The target is a bacterial phosphotyrosine protein phosphatase.

Target sequence: MKKVLMVCSGNLDRSPTAAMVLAEMCAPMWVASAGTERWAKNKVTQELLEEADIICVMEDAHHRHIHKQFGPEHASKVVVLDVPDNYVCWDADLVRILKPKIRAALGLPTSQ

Starting nanobody, numbered sequentially along the chain: QWQLVESGGGLVQAGGSLRLSCTASGFTLSRHAVGWYRQTAGNEREWVAFIFRDGATFYADSVKGRFTISRDNAKNTVYLQMNSLKPEDTAVYYCATNRFVRLIAYRYWGQGTPVTVSS

Predicted structure:
Amino acid sequence: MKKVLMVCSGNLDRSPTAAMVLAEMCAPMWVASAGTERWAKNKVTQELLEEADIICVMEDAHHRHIHKQFGPEHASKVVVLDVPDNYVCWDADLVRILKPKIRAALGLPTSQ
Amino acid sequence: QWQLVESGGGLVQAGGSLRLSCTASGFTLSRHAVGWYRQTAGNEREWVAFIFRDGATFYADSVKGRFTISRDNAKNTVYLQMNSLKPEDTAVYYCATNRFVRLIAYRYWGQGTPVTVSS
């Protein structure tokens, strides 16, 4: 069973929405979300990174943060979705842009 | 199909310099983070340097200040400039990147380019 961690800055909008989208596309699987900021709702930890098989981040800055704080081993599991911080959680437009980005980043089939 | 090819290795005196190249075919290298690794006989590959999609760079402590990773997008190539070389830098050097297919991360390596630094 694949384990995917979705990461953004605050863990308020982008990463929880991405986790829900992936879980609906590819259930059952382990999907969690976290944030890089000290004030994040669920902060990225060594334990979360170790458990994940794949780490999806929203921006290049999140990828650099994981490398800097947790090392190259974890950074090598990262794929960047390129999702800007312009949305609120569950926004229909956010869900719409996440689906194709998640499919492309994870190599998932388009009509499933 | 995705391929990485390293070149530029060779024999060099301690204190000398070499520039390694990692050229990609079958995909756009600048859309990926790329790492340089090195390996001596009987040991696991050691991370050396990393260049991120946005151009940010990170280095292992053992090479910081001596090695520089860079990218030429027009040539689909990542470089490792190695200065002030030491005998301890002797290894086979590899570049690597990841591809994700059906939630599986595949690590793509080049064939490697050997570097020997003599005293």

All structures and binding effects described here are computed predictions, not measurements.

## Variant 1: p.Phe100Ile

Binder Phe100, in CDR3, rests against target Ile54, Val78, Val79 and Leu106. The calculation favors isoleucine here, and this variant becomes the parent. Ile100 keeps all these contacts except Val78, while binder Phe50 gains one with target His67. A smaller, branched side chain may fit this aliphatic patch better and let the nanobody settle differently.

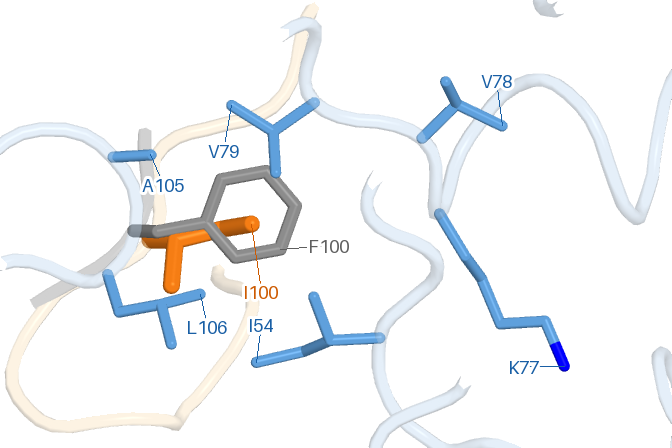
The p.Phe100Ile site, with the old side chain gray, the new one orange, and target residues including Ile54, Val78, Val79 and Leu106 blue. Dashes in these pictures mark polar contacts in a single prediction; the discussion ignores those that don't recur across predictions.

## Variant 2: p.Arg53Asn

In CDR2, binder Arg53 forms salt bridges with target Asp60 and Asp82 and lies against Val80. Asparagine is strongly disfavored, and the parent is kept. No reliable binding pose emerges, probably because a short, neutral amide cannot replace a long cation between two carboxylates.

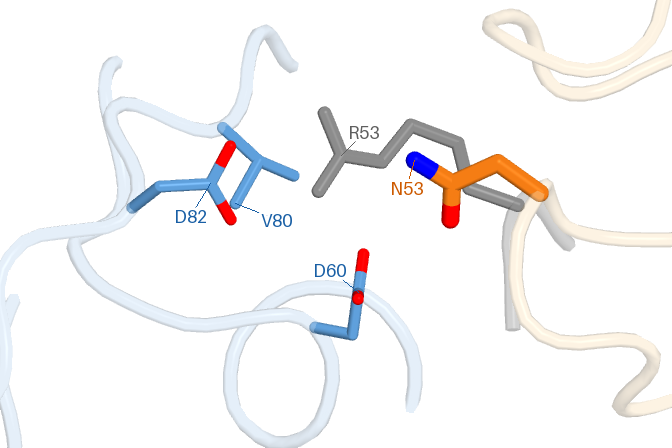
The p.Arg53Asn variant laid onto the parent's pose, with target Asp60, Val80 and Asp82.

## Variant 3: p.Arg102Leu

Binder Arg102, in CDR3, makes backbone-to-backbone hydrogen bonds with target Leu106 and Gly107. The calculation is essentially indifferent to leucine, so arginine stays. Leu102 makes the same bonds, which suggests that the main chain does the work here.

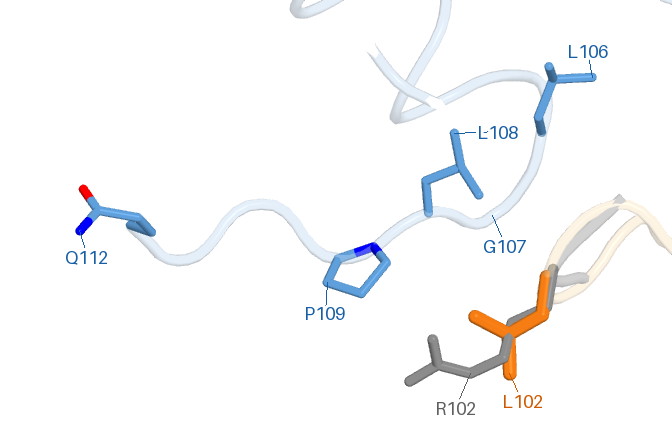
The p.Arg102Leu substitution beside target Leu106, Gly107 and Leu108.

## Variant 4: p.Leu103Tyr

Binder Leu103, also in CDR3, nestles among target Lys2, Met29, Leu106 and Leu108, and its backbone hydrogen-bonds to that of Leu106. Tyrosine is heavily disfavored and is not carried forward. The variant cannot be placed with confidence. A rigid phenol ring is probably too bulky for this largely nonpolar pocket and may also disturb the backbone pairing.

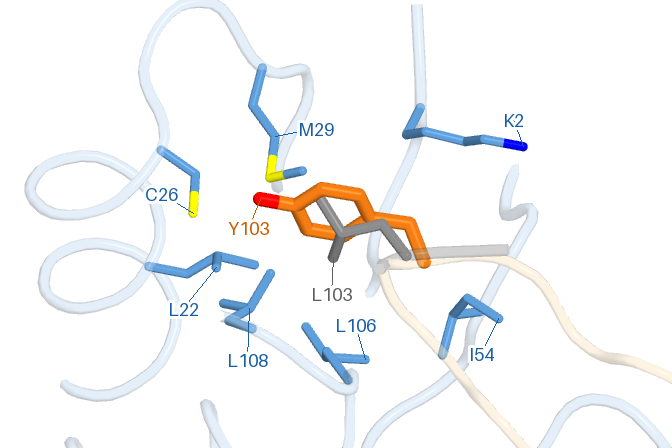
The p.Leu103Tyr substitution among target Lys2, Met29, Ile54, Leu106 and Leu108.

## Variant 5: p.Arg53Gly

This substitution removes the binder side chain that pairs with target Asp60 and Asp82 and touches Val80. The calculation disfavors it by a wide margin, so Arg53 remains. The modelled complex is uncertain. Lost charge pairing is the likely cause, and glycine may also make CDR2 more flexible.

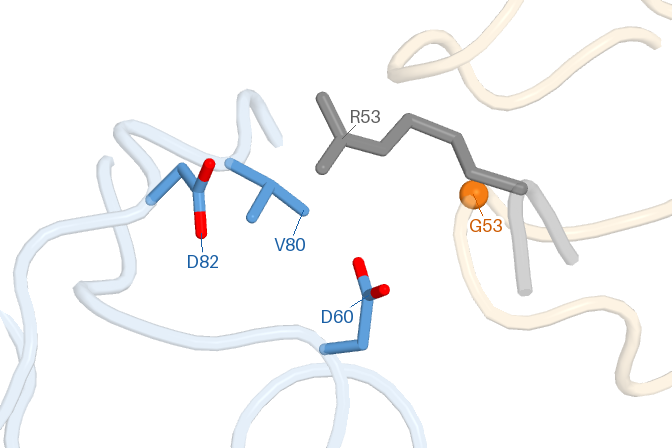
The p.Arg53Gly site with target Asp60, Val80 and Asp82.

## Variant 6: p.Ala33Tyr

Binder Ala33, in CDR1, only grazes target His63. Tyrosine is favored by the calculation and joins Ile100 in the parent. It reaches Ala75 and Ser76 in a target helix, apparently filling space that a methyl group leaves open.

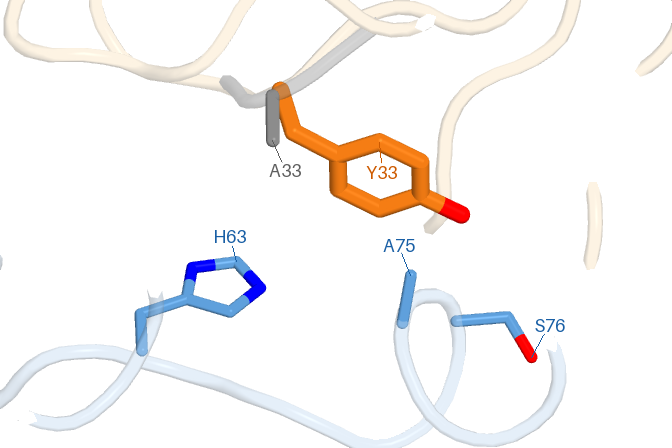
The p.Ala33Tyr substitution near target His63, Ala75 and Ser76.

## Variant 7: p.Phe52Thr

The ring of binder Phe52, in CDR2, lies on a target helix at His63, Arg64 and His67. Threonine is strongly disfavored, leaving the parent unchanged. No dependable pose is found. Histidine rings and arginine side chains offer broad surfaces that a small polar residue probably cannot cover.

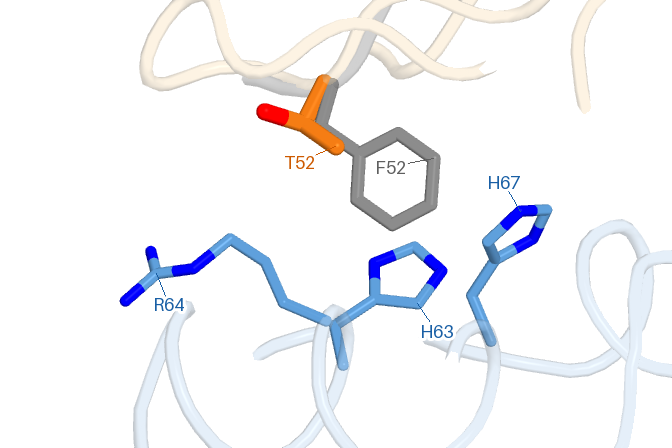
The p.Phe52Thr variant overlaid on the parent's pose, with target His63, Arg64 and His67.

## Variant 8: p.Tyr33Asn

Binder Tyr33 contacts target Ala75 and Ser76. The calculation sharply disfavors asparagine, so tyrosine stays. The variant has no well-defined placement. Size alone is an unlikely explanation, since the smaller alanine supports a pose; the amide may be partly buried without suitable hydrogen-bond partners.

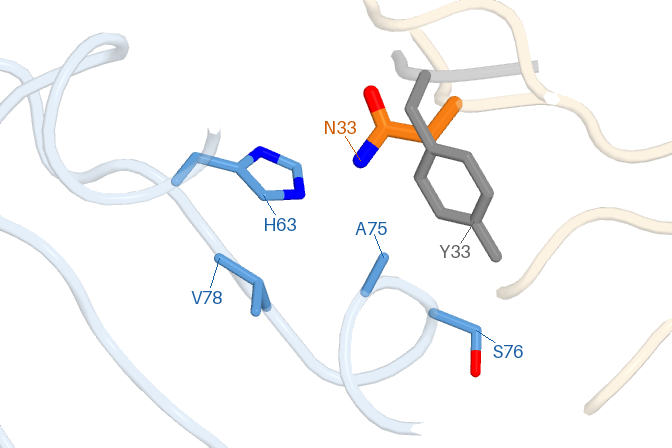
The p.Tyr33Asn site with target His63, Ala75, Ser76 and Val78.

## Variant 9: p.Ile104Leu

In CDR3, binder Ile104 leans on target Lys2. Leucine is neither favored nor disfavored, and the parent keeps isoleucine. Leu104 preserves the contact, so the two isomers seem interchangeable here. Binder Asn98 gains a hydrogen bond to the backbone of target Val78, with no evident net benefit.

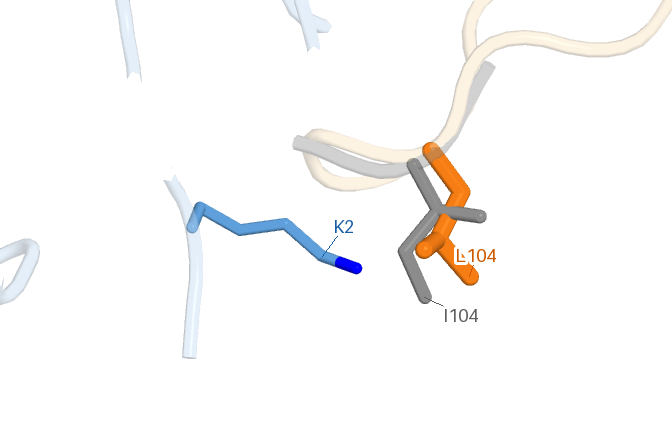
The p.Ile104Leu substitution next to target Lys2.

## Variant 10: p.Arg53Tyr

Binder Arg53 still bridges target Asp60 and Asp82 beside Val80. Tyrosine is strongly disfavored by the calculation and is set aside. It yields no trustworthy pose. Since a large neutral residue fares like asparagine and glycine, positive charge probably matters more here than bulk.

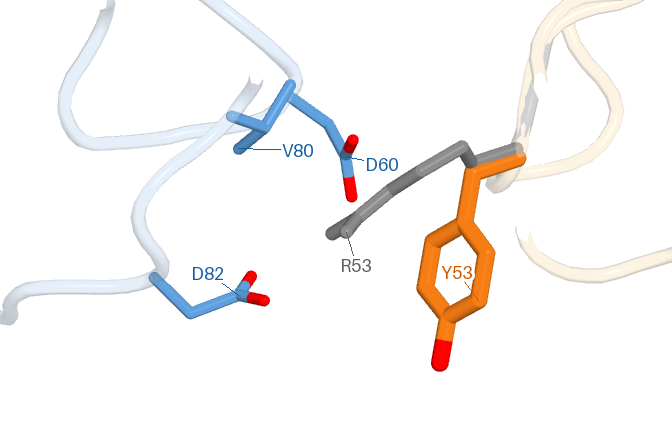
The p.Arg53Tyr variant superimposed on the parent's pose, with target Asp60, Val80 and Asp82.

## Variant 11: p.Tyr33Arg

Arginine replaces the binder ring that sits against target Ala75 and Ser76. The calculation heavily disfavors the change, and Tyr33 is retained. The pose is too uncertain to assign contacts. Arginine has ample reach, but burying its charge without an acidic partner is likely costly.

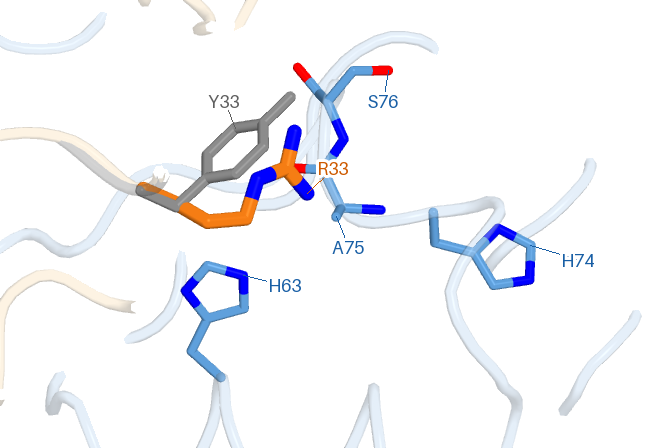
The p.Tyr33Arg variant laid onto the parent's pose, with target His63, His74, Ala75 and Ser76.

## Variant 12: p.Phe52Gln

Binder Phe52 covers target His63, Arg64 and His67. Glutamine is disfavored by a large margin, so the parent stands. Again no reliable complex is predicted. Glutamine is longer than threonine yet also falls short, suggesting that this helix needs a flat, nonpolar partner.

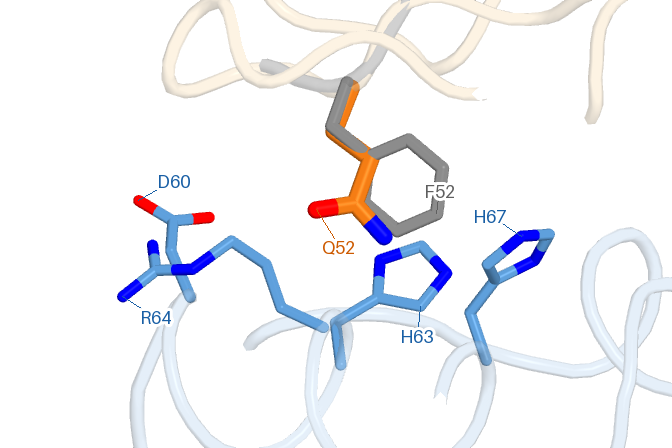
The p.Phe52Gln variant overlaid on the parent's pose, with target Asp60, His63, Arg64 and His67.

## Variant 13: p.Arg107Ala

Binder Arg107, in CDR3, hydrogen-bonds to target Ser76. The calculation strongly favors alanine, which enters the parent alongside Tyr33 and Ile100. Ala107 only brushes Ser76, but binder Tyr33 and Asn98 gain hydrogen bonds to the target backbone, at Ser76 and Val78 respectively. Removing a bulky, charged side chain may let its neighbors seat better. The Asn98 bond alone is unlikely to explain the gain, because it also appears with p.Ile104Leu.

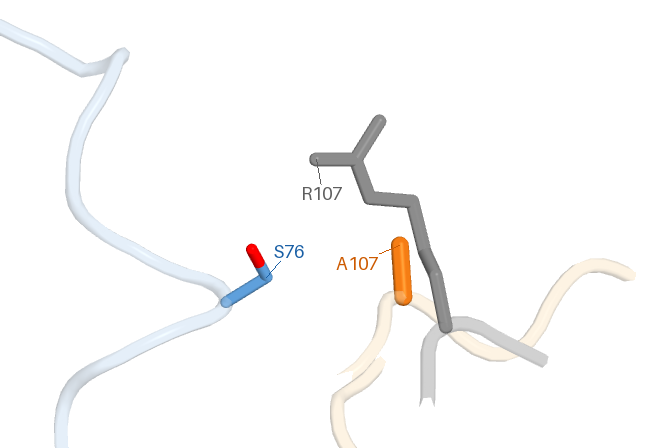
The p.Arg107Ala substitution beside target Ser76.

## Variant 14: p.Asp54Tyr

Binder Asp54, in CDR2, forms a salt bridge with target Arg64 while lying against the like-charged target Asp60. Tyrosine is sharply disfavored, and aspartate stays. No convincing pose results. The salt bridge may outweigh the nearby repulsion, or the ring may simply not fit; this variant cannot separate the two.

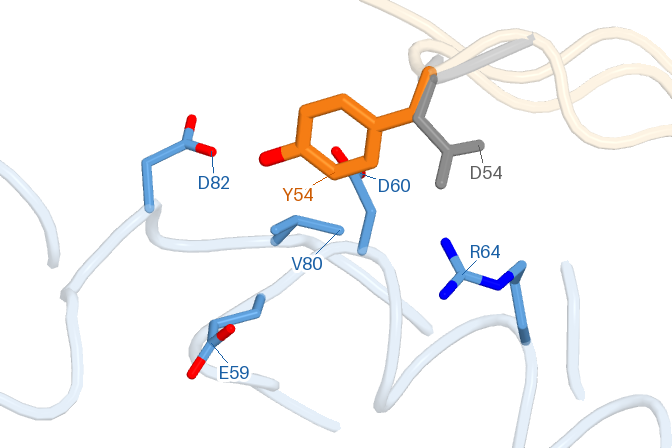
The p.Asp54Tyr variant superimposed on the parent's pose, with target residues including Asp60 and Arg64.

## Variant 15: p.Arg102Glu

This substitution reverses the charge of binder Arg102, whose backbone pairs with target Leu106 and Gly107. The calculation shows no real preference, and the parent is unchanged. Glu102 retains both hydrogen-bond partners. Positive, nonpolar and negative side chains all behave alike, as expected for a main-chain contact.

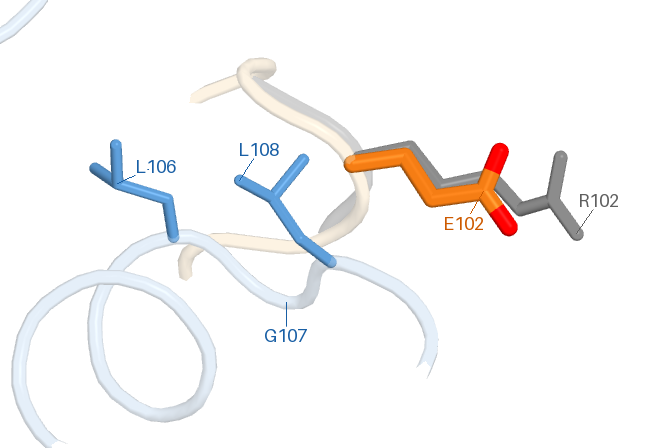
The p.Arg102Glu site with target Leu106, Gly107 and Leu108.

## Variant 16: p.Tyr33Phe

Binder Tyr33 now touches target His63 and Ala75 and hydrogen-bonds to the backbone of Ser76. Phenylalanine is disfavored by the calculation, so tyrosine is kept. Phe33 still meets His63 and Ala75 but lacks the hydrogen bond, which suggests that the hydroxyl adds to what the ring provides.

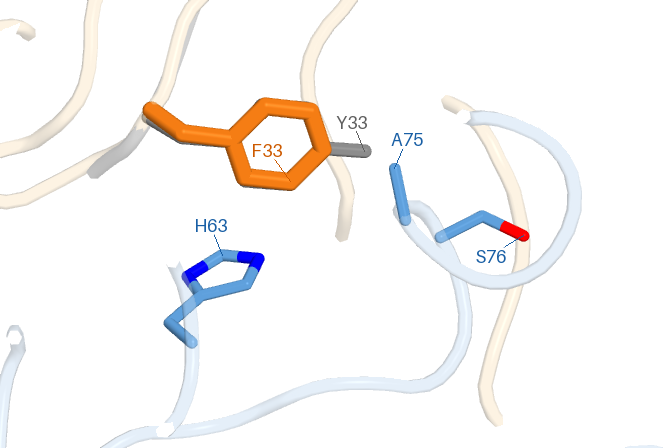
The p.Tyr33Phe substitution near target His63, Ala75 and Ser76.

## What this target wants from a binder

The best design carries p.Ala33Tyr, p.Phe100Ile and p.Arg107Ala. The calculation strongly favors it over the starting nanobody and predicts its interface with confidence.

Its sequence: QWQLVESGGGLVQAGGSLRLSCTASGFTLSRHYVGWYRQTAGNEREWVAFIFRDGATFYADSVKGRFTISRDNAKNTVYLQMNSLKPEDTAVYYCATNRIVRLIAYAYWGQGTPVTVSS

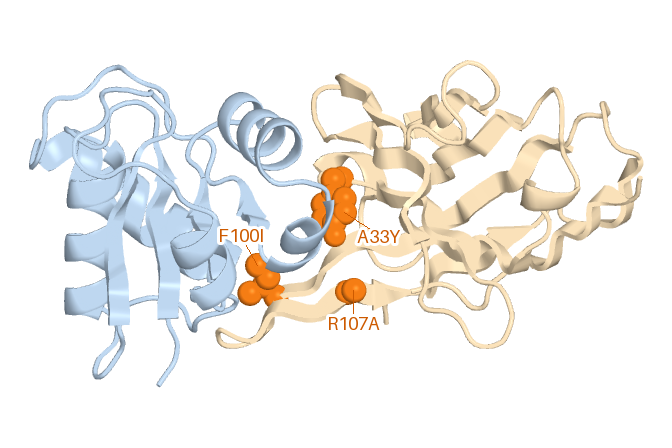
The whole complex, with the target pale blue, the binder pale orange, and the side chains from p.Ala33Tyr, p.Phe100Ile and p.Arg107Ala as orange spheres.

The predictions favor aromatic cover for the target helix bearing His63, Arg64 and His67, with binder Phe52 far ahead of the polar alternatives tried. Binder Trp47, Phe50 and Phe58 also line this helix, though none is varied. Nearby, complementary charges are preferred: binder Arg53 for target Asp60 and Asp82, and binder Asp54 for target Arg64.

Around target Leu106, the predictions favor medium-sized aliphatic side chains, binder Ile100 and Leu103, over the aromatic ones tried. Binder position 102 contributes its backbone and tolerates varied chemistry, while 104 accepts isoleucine or leucine. Near target Ser76, the preferred arrangement is a small residue at binder position 107, with binder Tyr33 and Asn98 hydrogen-bonding to the target backbone.

For predicted binding, the binder changes to avoid are neutral residues at 53, polar non-aromatic residues at 33 or 52, tyrosine at 54 or 103, and a return to arginine at 107.